# Mutating a minibinder against an actinomycete phosphatase domain protein

The target was a tyrosine specific protein phosphatases domain-containing protein from Actinomycetes.

Target sequence: MTPEPSGPVLHTVDRPHRPGRLRTMARPRGGAHLAGDMAALRDAGVDVVVCALPEAERADRGLTDEPRLAEAAGLRFVALPVPDFTVPSVPAVLPPLRELTEGLRTGAHVVAHCRRGIDRSSLIAVCLMMLEGSAPEPPWAAVRRARCARVPDTEEQHAWTLEFFRRISPRGQDGSPTARR

Starting binder: MEYEIKISPDLRLRYRAKGKVLEVVIFAKNVDYLPDKDYEKAKKVLRKLIKEYGSSTVIITKRPQ

Predicted complex (target, then binder):
Amino acid sequence: MTPEPSGPVLHTVDRPHRPGRLRTMARPRGGAHLAGDMAALRDAGVDVVVCALPEAERADRGLTDEPRLAEAAGLRFVALPVPDFTVPSVPAVLPPLRELTEGLRTGAHVVAHCRRGIDRSSLIAVCLMMLEGSAPEPPWAAVRRARCARVPDTEEQHAWTLEFFRRISPRGQDGSPTARR
Amino acid sequence: MEYEIKISPDLRLRYRAKGKVLEVVIFAKNVDYLPDKDYEKAKKVLRKLIKEYGSSTVIITKRPQ
Repeated sequence: MTPEPSGPVLHTVDRPHRPGRLRTMARPRGGAHLAGDMAALRDAGVDVVVCALPEAERADRGLTDEPRLAEAAGLRFVALPVPDFTVPSVPAVLPPLRELTEGLRTGAHVVAHCRRGIDRSSLIAVCLMMLEGSAPEPPWAAVRRARCARVPDTEEQHAWTLEFFRRISPRGQDGSPTARR
Repeated sequence: MEYEIKISPDLRLRYRAKGKVLEVVIFAKNVDYLPDKDYEKAKKVLRKLIKEYGSSTVIITKRPQ
């Protein structure tokens, strides 16, 4: 639910018994409003803004300066570009996702956005929760509740999260309680 | 100070303004799906609250009723 026109609207993704805060939002307003939106996020206690928009899409939405303005407001900006209705490269996103998960563990407030804050930002949120140790379905259920939306949008996205989960599972031990990779 | 408003038998909001931040908890009978009319009522109420408090940011959490 995103009131128009307004500043940021953050939607809580429930993570029982986990530190930090994970929220999603629609893209910032952009253009002349961008600095004010970054300041509003910081004032609300946000530490990290994660953007799923590819750079060309950010530019189309008046968000070219988002990284600089986020940092100027005291936020950390993290780019995790995902073209609409598709999936990113696991190797490309895994290192920044691990950093974000460590931030959550130490109490950070992480907000992920894409265009509408529903599809691609939910994929990012699911990945973060899987890195915290969850199998894929409870995270998907949590983002569905947070946004009242049917996600994942595609079988490709769903299958990708199953593969992501397999890739982040512990490796190298035959006697491991988790599945061997 | 927290306040509460009943939207319908199946939906209520609890809210608190802290400076420019409006914190809202939506209590719903079904947290995974809101009927269209409840969704539109809640959206209208939130819009009015944002205007009343001059909020720059809204934080929404959903809970079961």

Every structure and outcome here was predicted by computer, and none was measured in a laboratory.

## Design 1: L34->M/I50->V/I60->K

In the binder, loop residue L34 had no steady contact, and helix residue I50 touched target P3. I60, on the fourth strand, packed against target V9 and hydrogen-bonded through its backbone to L10 and T12. The calculation strongly disfavored the three mutations. No reliable binding pose emerged. A charge beside hydrophobic V9 is a plausible cause, though the mutations were not separated.

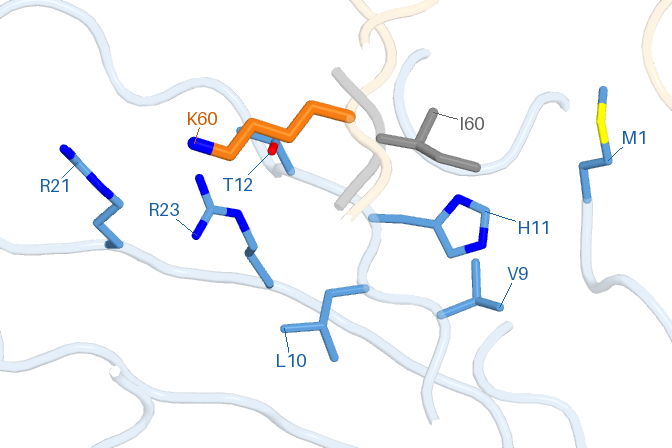
I60->K overlaid on the parent's pose near target V9 through T12, with the old side chain gray, the new one orange and target residues blue. Throughout, dashed lines are the polar contacts of just the one model drawn; a bond that most other predictions lack is treated as absent in the text.

## Design 2: I60->Y

This design changed only I60, the binder's neighbor to target V9. It was heavily disfavored and again could not be placed with confidence. A bulky, polar-tipped ring may fit poorly where the two strands pair.

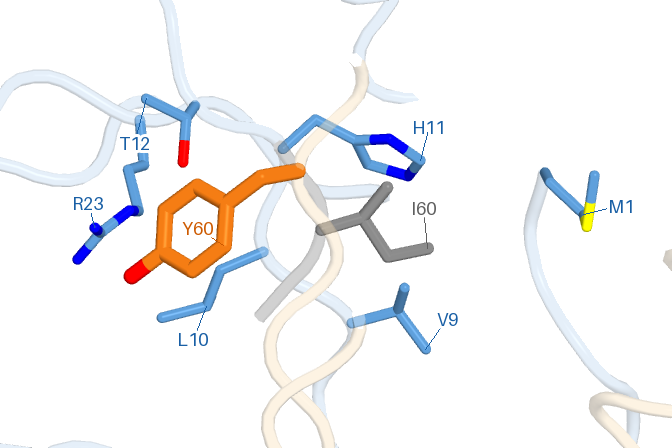
I60->Y overlaid on the parent's pose near target V9 through T12.

## Design 3: K62->M

Further along that strand, binder K62 hydrogen-bonded to the backbone of target A146 and rested against C148. The calculation strongly favored methionine, and this design became the parent sequence. M62 gave up the hydrogen bond but packed against R145 as well as C148. A flexible, uncharged chain probably suits this arginine-flanked patch better than another positive charge.

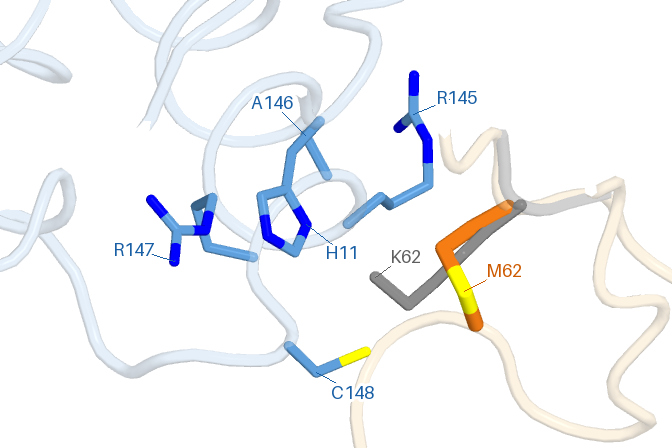
K62->M beside target R145, A146 and C148.

## Design 4: V21->Y/I50->F/V58->W

Binder V21, on the third strand, touched target A44, while I50 now had no stable contact. V58 paired its backbone with target P8 and L10 and packed on V9. The aromatic trio was strongly disfavored. Y21 and W58 kept the old contacts, and F50 made none. Binder G54 gained a backbone bond to target S6, but binder T57 lost A40 and A44, suggesting that the added bulk shifted the fit.

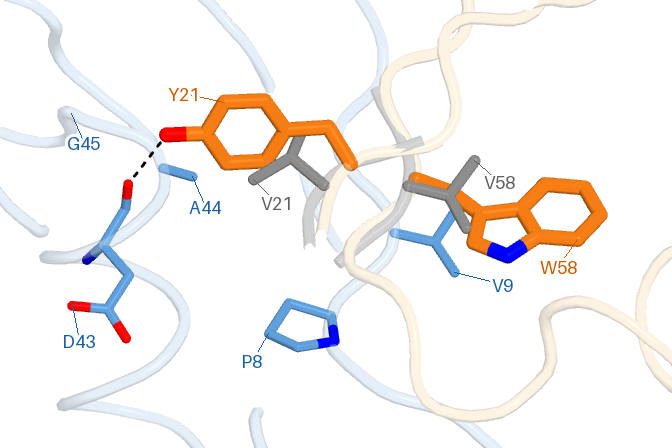
V58->W and V21->Y near target P8, V9 and A44.

## Design 5: V58->T

Binder V58, lying against target V9, was exchanged for a residue of similar shape. The calculation came down heavily against it. T58 made the same contacts, so these do not explain the result. Trading a methyl for a hydroxyl may be costly against a nonpolar neighbor.

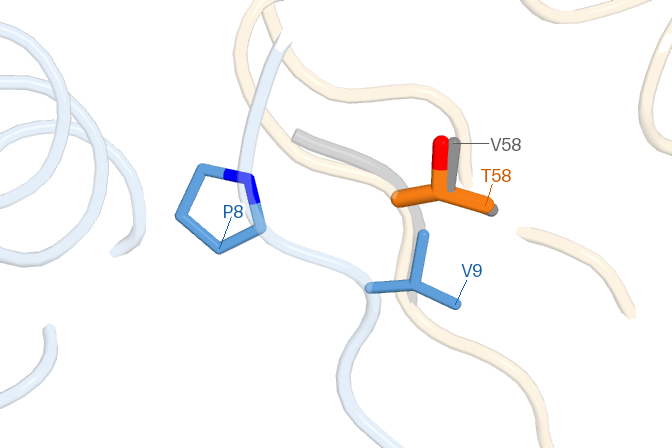
V58->T beside target P8 and V9.

## Design 6: D32->E

Binder loop residue D32 only grazed target R144, R145 and C148. Glutamate was favored and joined the parent sequence. E32 packed against both arginines, formed a salt bridge with R144 and made a backbone hydrogen bond with A149. The extra methylene likely brought the negative charge within reach.

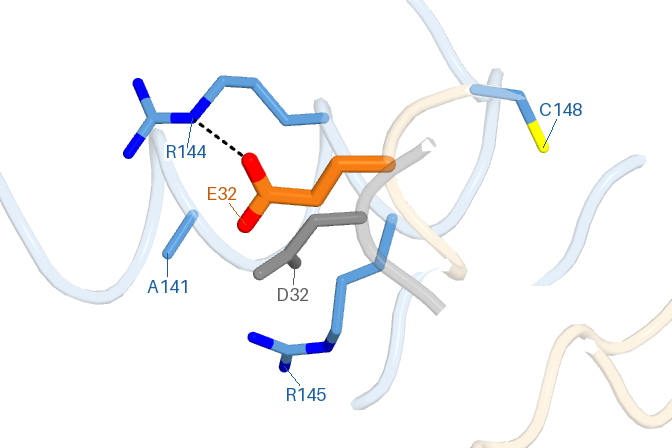
D32->E near target R144, R145 and C148.

## Design 7: E32->Y/Y33->F/I60->F

Binder E32 held the salt bridge to target R144, Y33 had no lasting contact, and I60 sat against target V9. This combination was disfavored by a wide margin. Y32 still touched the arginines but lost the salt bridge and the A149 bond, and F33 made no contact. F60 reached target H11, while binder S56 gained target G7, V58 gained P5, and T57 lost L10, A40 and A44. The missing charge, a displaced strand or both could be responsible.

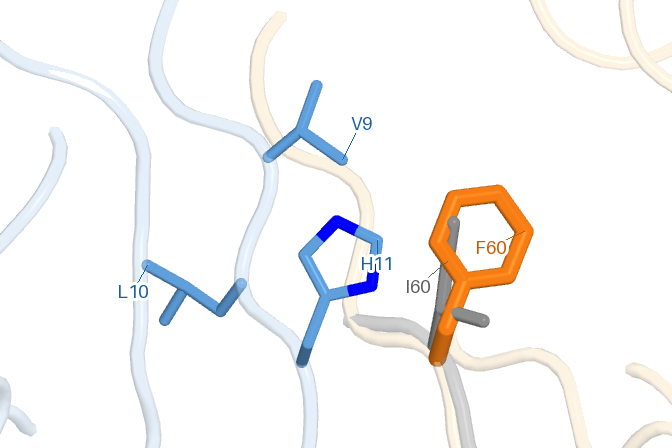
I60->F beside target V9, L10 and H11.

## Design 8: Y39->R

Y39, in the binder's helix, made no steady contact in the parent sequence. The calculation was indifferent to arginine, so tyrosine stayed. R39 hydrogen-bonded to the backbone of target C148, but an exposed bond may gain little over bonding to water.

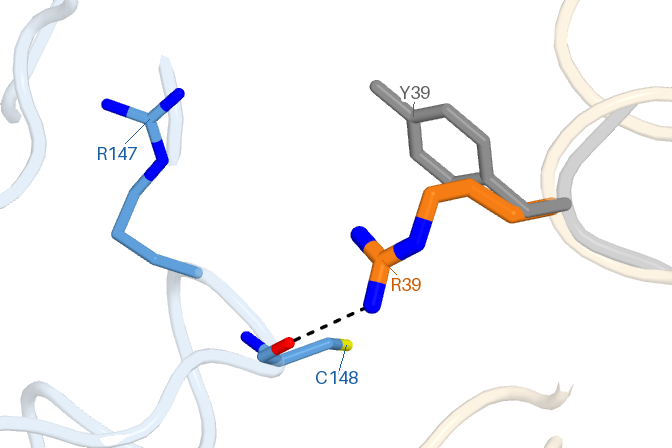
Y39->R near target R147 and C148.

## Design 9: I60->L

Binder I60, packed on target V9, was replaced by its isomer. The result was about even, and isoleucine was retained. L60 lost the V9 contact but preserved the backbone bonds to L10 and T12. A moderate aliphatic side chain that allows strand pairing seemed to be enough.

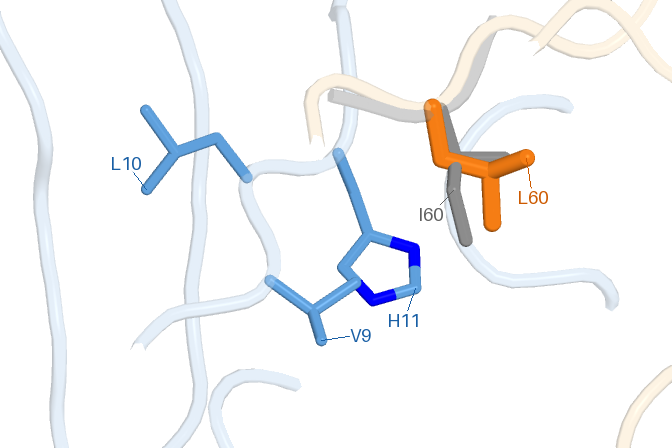
I60->L beside target V9, L10 and H11.

## Design 10: R63->N

Binder R63, at the end of the fourth strand, formed a salt bridge with target D14. Asparagine was neither favored nor disfavored and was not adopted. N63 had no persistent contact, suggesting that this peripheral bridge contributed little.

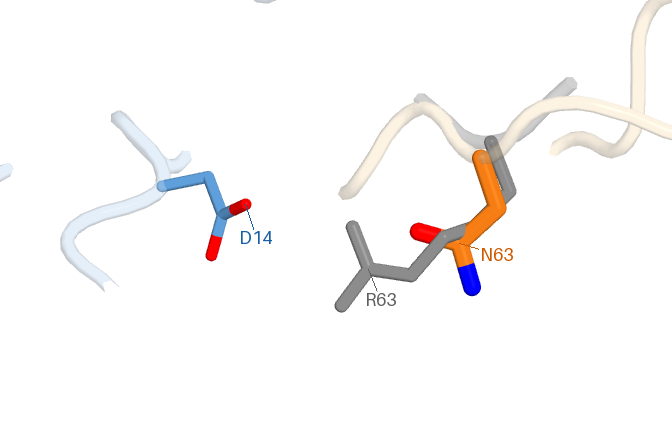
R63->N near target D14.

## Design 11: K43->E/V58->I/I59->F

Binder helix residue K43 brushed target M1, V58 lay against V9, and I59 packed on L10 and R23. The calculation disfavored the set. E43 made no stable contact, I58 kept valine's contacts, and F59 additionally reached target A44 and H109. Binder T57 lost target L10, perhaps through crowding, but no single mutation could be blamed.

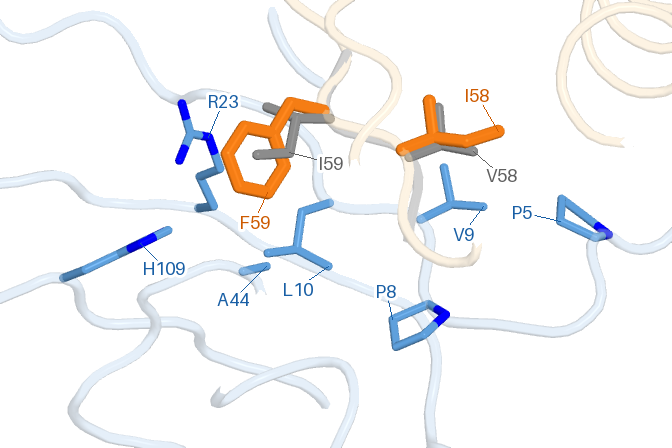
I59->F and V58->I among target V9, L10, R23, A44 and H109.

## Design 12: I60->R

Arginine replaced binder I60, next to target V9 in the paired strands. It was sharply disfavored, leaving no dependable pose. Together with the lysine, tyrosine and leucine results, this suggested that the position tolerates charge or bulk poorly.

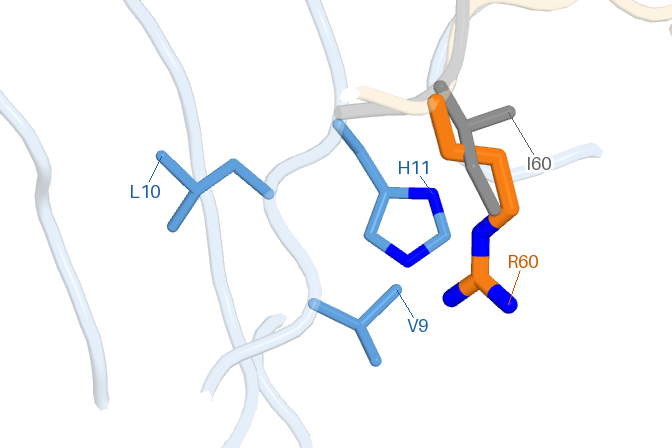
I60->R overlaid on the parent's pose near target V9, L10 and H11.

## Design 13: V31->P/S56->T/T57->A

Binder V31 packed on target R145, and S56 skimmed G7, P8 and A40. T57 touched target P8, L10 and A44 and hydrogen-bonded to the A40 backbone. The calculation favored these mutations, and all three entered the parent sequence. P31 and T56 kept their predecessors' contacts, while A57 only grazed P8, A40 and A44, so contacts do not explain the gain. Proline may have stiffened the loop, or alanine relieved crowding. Either way, the T57 contacts lost in earlier designs appeared dispensable.

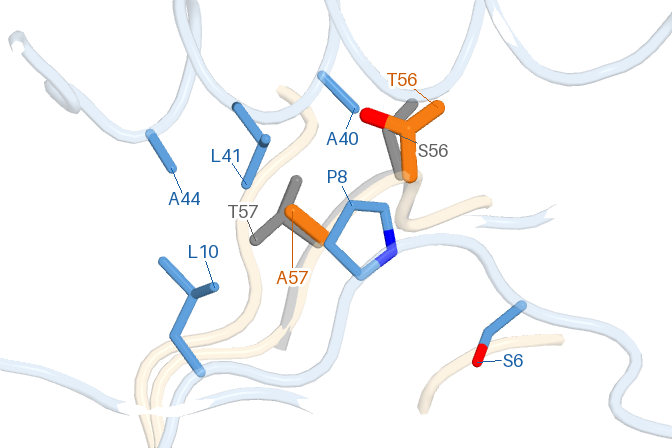
T57->A and S56->T near target P8, L10, A40 and A44.

## Design 14: T61->N

Binder T61 packed against target T12 and hydrogen-bonded to it. Asparagine left the prediction essentially unchanged, and threonine remained. N61 made both interactions, so either small polar residue apparently served.

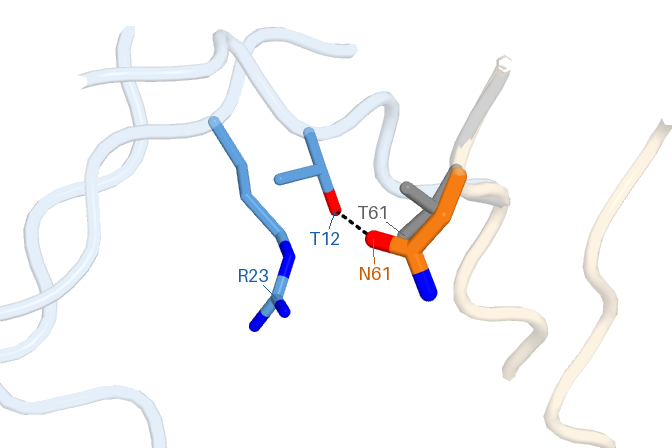
T61->N near target T12 and R23.

## Design 15: P31->E/T56->I/R63->H

Binder P31 rested on target R145, T56 lightly touched G7, P8 and A40, and R63 now barely reached D14. The trio was strongly disfavored. E31 packed on R145 without a salt bridge, I56 packed on A40 and D43, and H63 had no steady contact. Losing proline's rigidity or placing a hydrophobic group by acidic D43 might have hurt, but neither was tested alone.

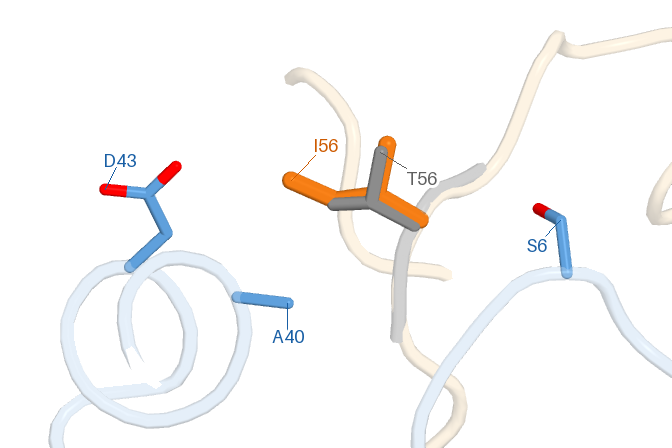
T56->I near target S6, A40 and D43.

## Design 16: V58->T

Binder V58, still against target V9, was changed to threonine in the newer parent sequence. The calculation disfavored it, though less severely than before. T58 kept valine's contacts, while binder M62 lost its packing on target A146. The repeated result suggested that a hydroxyl is unwelcome here.

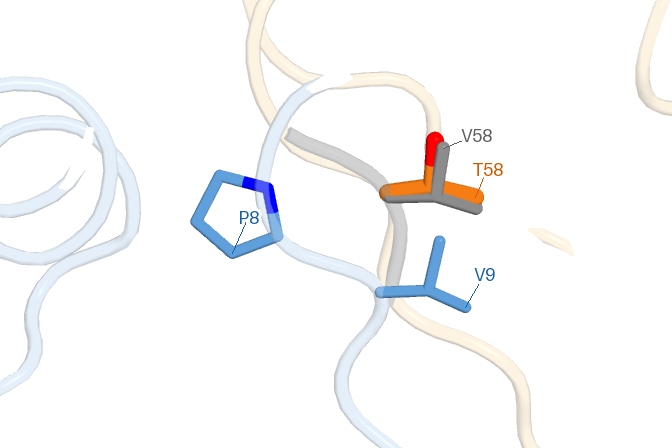
V58->T beside target P8 and V9.

## What the target wants from a binder

Design 13 was the best overall and was strongly favored over the start. It carried V31->P/D32->E/S56->T/T57->A/K62->M.

Final binder: MEYEIKISPDLRLRYRAKGKVLEVVIFAKNPEYLPDKDYEKAKKVLRKLIKEYGSTAVIITMRPQ

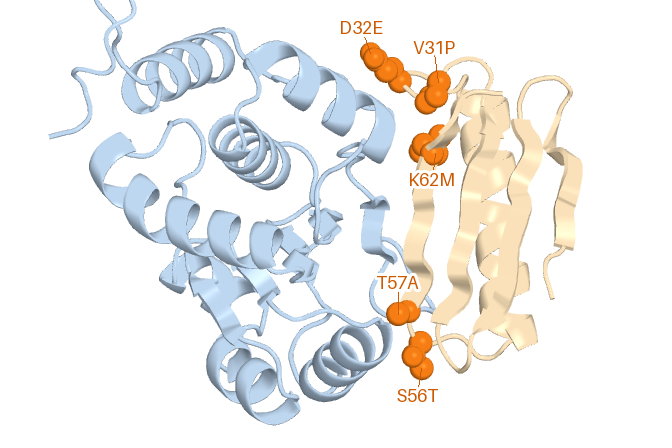
The final complex, with the target pale blue, the binder pale orange and mutated side chains as orange spheres.

The predictions favor a binder strand whose backbone pairs with target P8, L10 and T12. Along it, they favor valine at 58, isoleucine or leucine at 60, and threonine or asparagine at 61. Binder I59 covers target L10 and R23, and V21 touches A44, though neither was varied alone.

At the patch from target R144 to C148, the predictions favor nonpolar methionine at binder position 62 and glutamate at 32, long enough to pair with R144. Binder L34 also packs on C148. P31, T56 and A57 were favored only as a group, and the changes tried singly at 39 and 63 made little difference.

The calculations argue against threonine at 58 and against arginine or tyrosine at 60. Every combination that put an aromatic ring on this strand was also disfavored, even when it added contacts.